# Fitting a helical minibinder to ribosomal protein S8

How does a helix grip a surface made largely of loops? This site on the 30S ribosomal protein S8 mixed exposed backbone, asparagine amides, charged groups and scattered hydrophobic side chains. A binder had to cover it while compensating the polar groups for the water they lost.

The target sequence: MRHDLVADMFCGIKNAEMIGKKDCLTPSSKVIESVLDIMKKQNYIGDFTKIKDGKGDKIKVNLIGNINDCNIIKPRFAVKKNEFFTWEKKYLPANNVGILILTTSKGIMDQKEAKVKDTGGRLIGFVY

The starting minibinder, 65 residues long: DKEKIRKMLIILKESKQEEAREIYREIDEARERGDEKRAEELIALRRQRLEEFVIIARILDSMLQ

Predicted structure:
């Protein structure tokens, strides 16, 4: 049973990107919207729009071919503010390639912003 | 020398990423004209370029050790 909507979002985007689709549909939630906003700001996806269908909202995500891979990270490992390099090395293919997305006390952000804000958090996923 | 090789690998890595983005656009164009066979070929080619990008990125990291 699928209870992790964020995992569904990453899986849907990864699969659609792998086969060259123009767009895909993801579940809608506050967390998903925040993650998509980060991915758009970092130029991994195009625009996304919420679609109301009366059953449960969905989000249409425009794909632009900038994703090599993305996935959920389970469990949501705690990351101290001085540990980002270790986790970047584990999930990203090389230095300065890709982003880690995490939840922090200051909101959902990528590891670049978390470093600037001098905060740790819990990992959600990666994109590169 | 090692520094010249490193610079060449950086250029090649960036080329693979750019090629993958170009192929992505070609997939859409092939589908719009109904050329599904070409679209499948392009999907496979893009995957190969992405794999090459990752391999080169990892080689570059190992040279900085």
């Amino acid at each position: 049973m699928r209870h992790d909507l964020v995992a569904d979002m990453f899986c849907g985007i990864k699969n659609a990107e792998m086969i060259g689709k123009k767009d895909c549909l993801t579940p809608s939630s506050k967390v998903i919207e925040s993650v998509l906003d980060i991915m758009k700001k970092q130029n991994y996806i195009g625009d996304f729009t919420k679609i109301k269908d009366g059953k449960g909202d969905k989000i249409k995500v425009n794909l632009i071919g900038n994703i090599n891979d993305c996935n959920i990270i389970k469990p949501r490992f705690a990351v101290k503010k001085n540990e980002f390099f270790t986790w970047e090395k584990k999930y990203l293919p090389a230095n300065n390639v890709g982003i880690l997305i995490l939840t922090t006390s200051k909101g959902i952000m990528d590891q670049k912003e978390a470093k600037v804000k001098d905060t740790g958090g819990r990992l959600i996923g990666f994109v590169y | 020398d090692k520094e010249k090789i490193r610079k060449m690998l950086i250029i090649l890595k960036e080329s693979k990423q750019e090629e993958a983005r170009e192929i992505y656009r070609e997939i859409d164009e092939a589908r719009e004209r109904g050329d599904e066979k070409r679209a499948e070929e392009l999907i496979a080619l893009r995957r190969q370029r992405l794999e090459e990008f990752v391999i080169i990125a990892r080689i570059l990291d190992s040279m900085l050790q």

All structures and binding changes here came from a computational model, and none was measured. Each mutant was built on, and compared with, the best design so far.

## Y24M and R47Q

Our calculations indicated that Y24M with R47Q disfavored complex formation. In the binder's first helix, Tyr24 had lain against target Glu17, Gly20 and Leu63 through Gly65, hydrogen bonding to the Lys21 backbone. Methionine lost that bond, along with Leu63 and Ile64. In the second helix, Gln47 gave up a faint contact with target Met18. The two effects could not be separated, and both mutations were dropped.

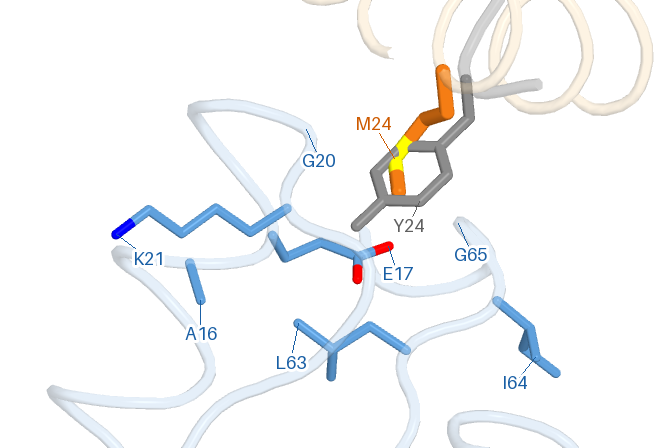
Y24M, old side chain gray and new orange, with target residues including Glu17, Gly20 and Leu63 in blue. These views use one predicted model apiece and draw its polar contacts as dashes; only those that persist from model to model count as bonds in the text.

## Q17H

The predicted outcome for Q17H was a wash. Binder Gln17, in the first helix, had hydrogen bonded to target Asn68, whereas histidine only grazed Asn66. That bond seemed dispensable, but the starting design stayed.

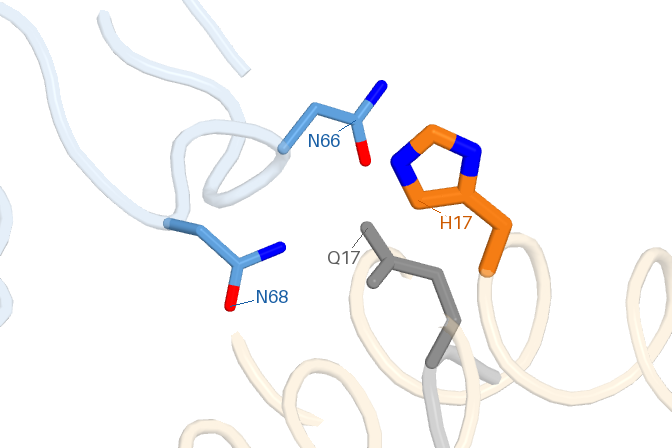
Q17H beside target Asn66 and Asn68.

## Y24F

In the presence of Y24F, modelled binding appeared enhanced. Removing the hydroxyl cost the bond to the target's Lys21 backbone, yet the ring kept its packing, and binder Arg58 gained a bond to the backbone of target Pro93. Perhaps the hydroxyl had never repaid the cost of shedding its water. Phe24 was carried forward.

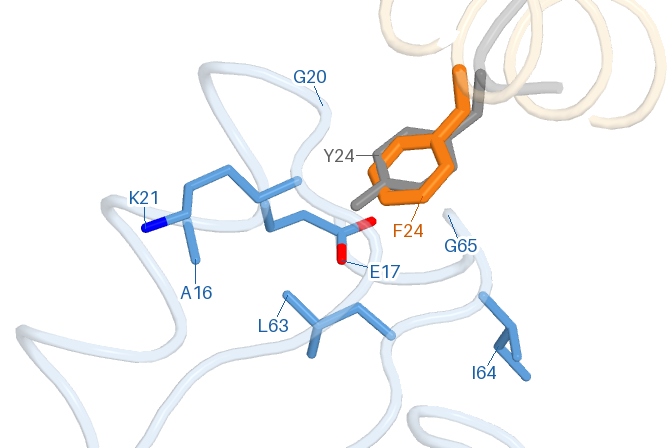
Y24F among target Glu17, Gly20, Lys21 and Leu63.

## I27V and A57Q

Once the binder took on I27V and A57Q, its predicted engagement was severely impaired. Binder Ile27 had rested on target Gly20, while Ala57, in the second helix, had skimmed target Ala94 and Val97. The mutant could not be placed reliably, so no new contacts explained the loss. Neither mutation was kept.

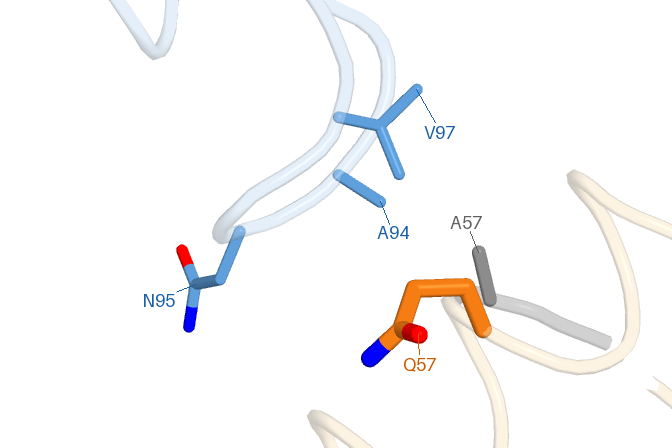
A57Q near target Ala94, Asn95 and Val97.

## R21L and R31Y

After R21L and R31Y, the binder showed a large loss in computed affinity. These first-helix arginines had hydrogen bonded to target Asn66 and the Ile19 backbone, respectively. Leucine instead lay against target Gly65 and Asn66, and tyrosine hardly reached Ile19. Losing either donor may have mattered, and the pair was discarded.

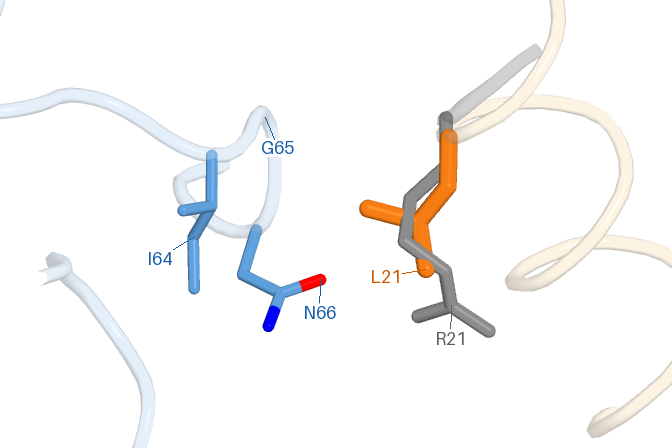
R21L beside target Ile64, Gly65 and Asn66.

## F24M

The thing to know about F24M is that it greatly weakened the predicted interaction. Of the broad target patch under the ring, methionine retained only Gly20 and Gly65. Glycines leave backbone open to a flat partner, and a flexible chain probably covered it poorly. Phe24 stayed.

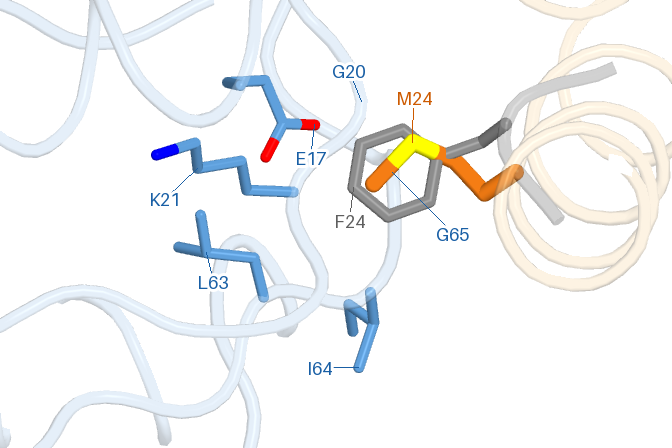
F24M with target Gly20, Leu63, Ile64 and Gly65.

## L50Q

Our calculations indicated that L50Q favored complex formation. Leu50, in the binder's second helix, had simply leaned on target Asn68. Glutamine preserved that contact while hydrogen bonding to Asn68 and the neighboring Ile67 backbone. An amide can both donate and accept, which plausibly suited this polar spot. Gln50 was carried forward.

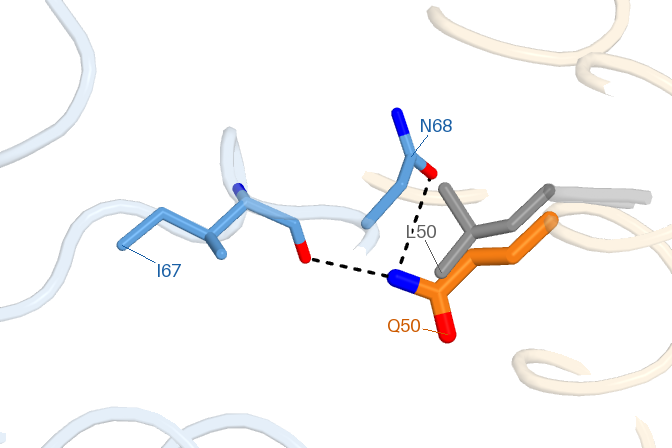
L50Q beside target Ile67 and Asn68.

## F24I

The predicted outcome for F24I, against the best design so far, was a heavy loss. Isoleucine reached only target Gly20, abandoning Glu17 and Leu63 through Gly65. Hydrophobicity alone apparently could not replace the reach and flatness of a ring, so Phe24 remained.

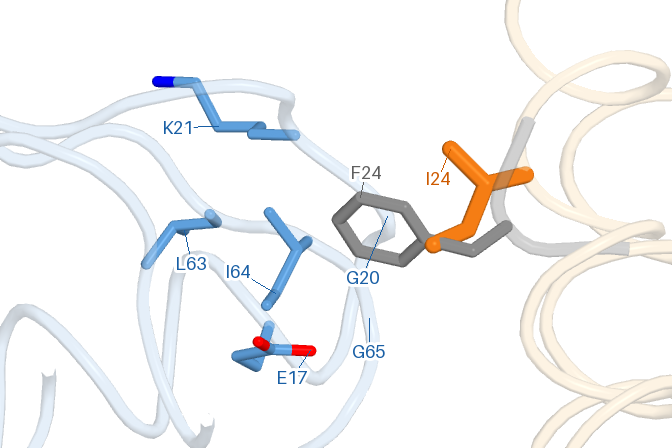
F24I with target Glu17, Gly20 and Leu63 through Gly65.

## R21K

With R21K present, modelled binding appeared unaffected. Lysine still touched target Asn66 but lacked arginine's hydrogen bond, suggesting that this bond contributed little. The binder kept Arg21.

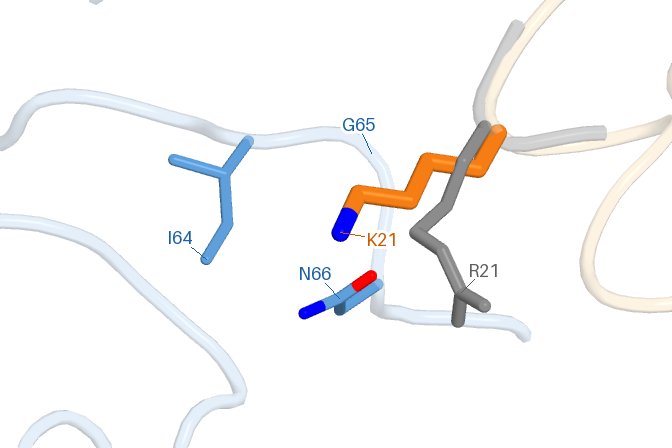
R21K near target Ile64, Gly65 and Asn66.

## R46M and R47L

When the binder took on R46M and R47L, its expected engagement fell sharply. Binder Arg46 had formed a salt bridge with target Glu17 and hydrogen bonds to the Glu17 and Gly65 backbones, while Arg47 had merely brushed target Met18. Both replacements settled against Met18. The lost polar network was a likely cause, though neither mutation was tested alone. Both were dropped.

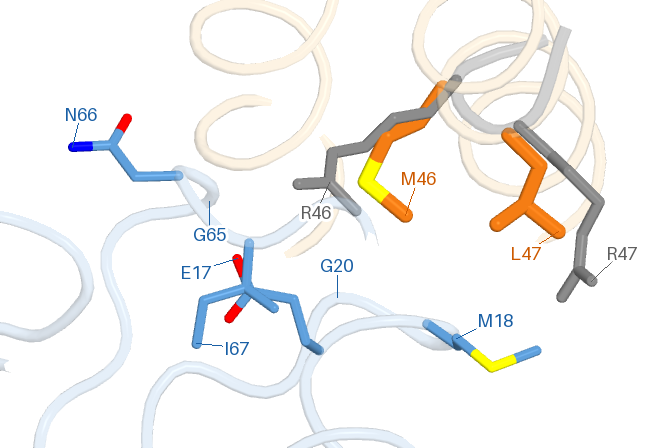
R46M and R47L with target Glu17, Met18 and Gly65.

## F24Y and F53Q

After F24Y and F53Q, computed affinity lay far below that of the best design so far. Binder Tyr24 regained its bond to the target's Lys21 backbone but lost Leu63. In the second helix, Gln53 traded packing against target Asn68 and Val97 for a hydrogen bond to Asn68. The new bonds apparently did not make up for the packing, and both phenylalanines stayed.

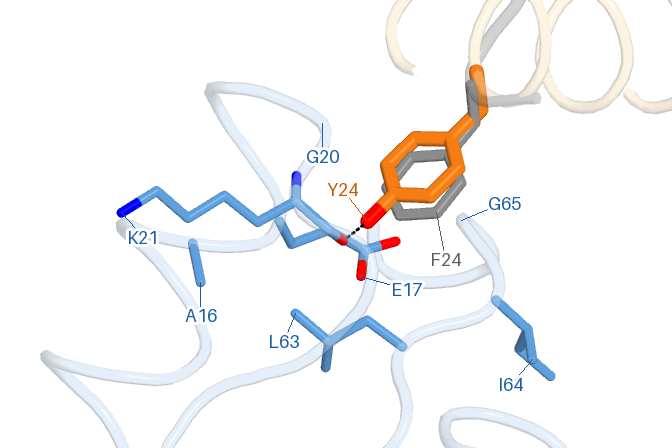
F24Y among target Glu17, Gly20, Lys21 and Leu63.

## R21Y and D61V

The thing to know about R21Y with D61V is that it weakened the modelled interaction. Binder Tyr21 touched target Asn66 without hydrogen bonding. Late in the second helix, Val61 kept contact with target Ala94 but lost aspartate's salt bridge to Lys89 and bond to the Asn95 backbone. This mutant alone could not assign blame, and it was set aside.

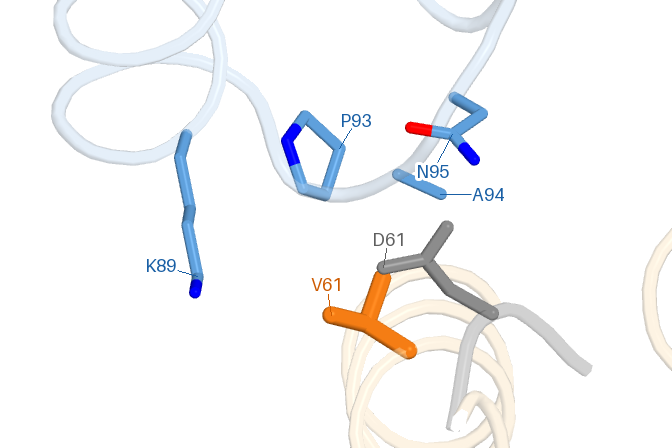
D61V near target Lys89, Ala94 and Asn95.

## I43V

Our calculations indicated that I43V was neutral toward complex formation. The shorter side chain, in the binder's second helix, still rested on target Ile19, so the extra carbon seemed unimportant. Ile43 stayed.

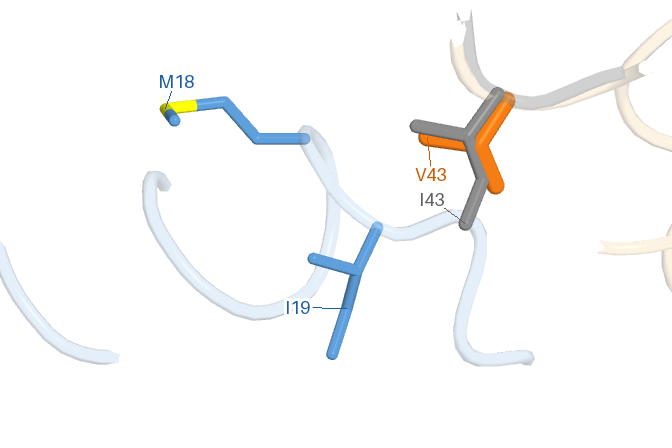
I43V beside target Met18 and Ile19.

## D61V

The predicted outcome for D61V alone was a draw, and it was not kept. The polar links to target Lys89 and Asn95 vanished again, while binder Val54 picked up target Tyr128. This pointed to R21Y, alone or in combination, as the source of the earlier pair's loss.

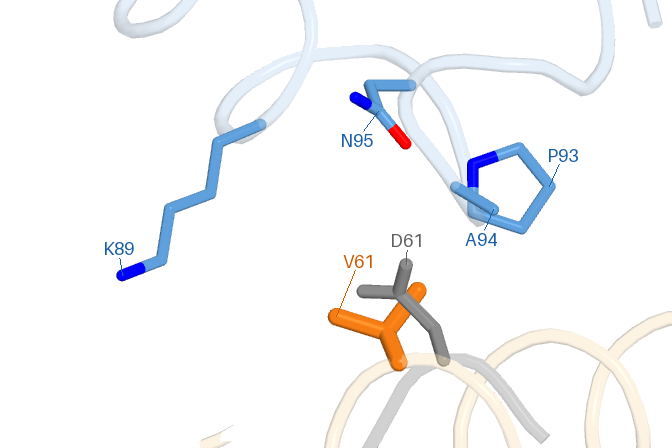
D61V with target Lys89, Pro93, Ala94 and Asn95.

## D28Q and D61Q

In the presence of D28Q and D61Q, computed binding appeared enhanced. In the first helix, Gln28 settled against target Lys22, which aspartate had scarcely reached. Binder Gln61 gave up the salt bridge to target Lys89, kept its other contacts and added a bond to the Asn95 side chain. Longer reach may have helped at either position, and both mutations were carried forward.

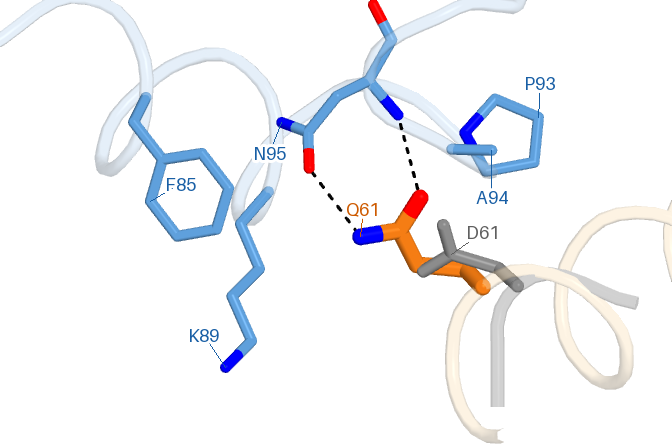
D61Q with target Phe85, Lys89, Ala94 and Asn95.

## I43V, revisited

When this updated binder took on I43V, its predicted engagement was preserved. Valine again matched isoleucine's contact with target Ile19, and was not adopted.

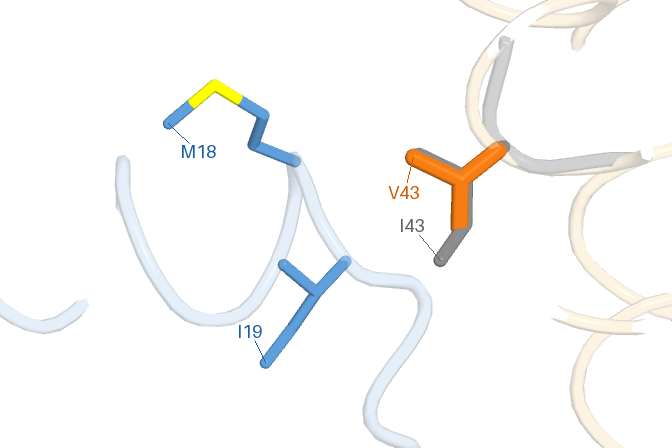
I43V next to target Met18 and Ile19.

## Y24F, D28Q, L50Q and D61Q together

The best design overall carried these four mutations. It was predicted to bind far better than the start, with a confidently modelled interface.

Its sequence: DKEKIRKMLIILKESKQEEAREIFREIQEARERGDEKRAEELIALRRQRQEEFVIIARILQSMLQ

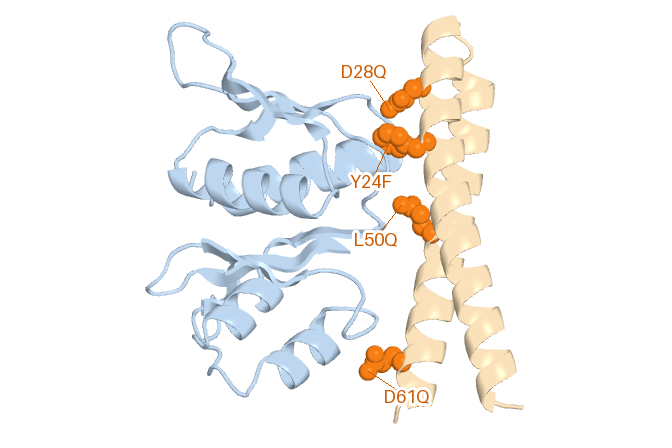
The whole complex, target pale blue and binder pale orange, with Y24F, D28Q, L50Q and D61Q as orange spheres.

So what does this target want? Most clearly, the predictions favored a flat ring at binder position 24, phenylalanine above tyrosine, spread across target Glu17, Gly20 and Leu63 through Gly65. They also favored an amide at binder position 50, facing target Ile67 and Asn68.

Paired mutations gave less certain support to the binder's glutamines at 28 and 61, Arg46 against target Glu17, Phe53 against target Val97, and Arg31 against the target's Ile19 backbone. The binder tolerated lysine at 21 and valine at 43 or 61.

The predictions argued against methionine or isoleucine at binder position 24, against hydrophobic replacements for the arginine pairs at 21 and 31 or 46 and 47, and against combining I27V with A57Q. Across this site, they tended to favor a new hydrogen bond when the packing beneath it survived.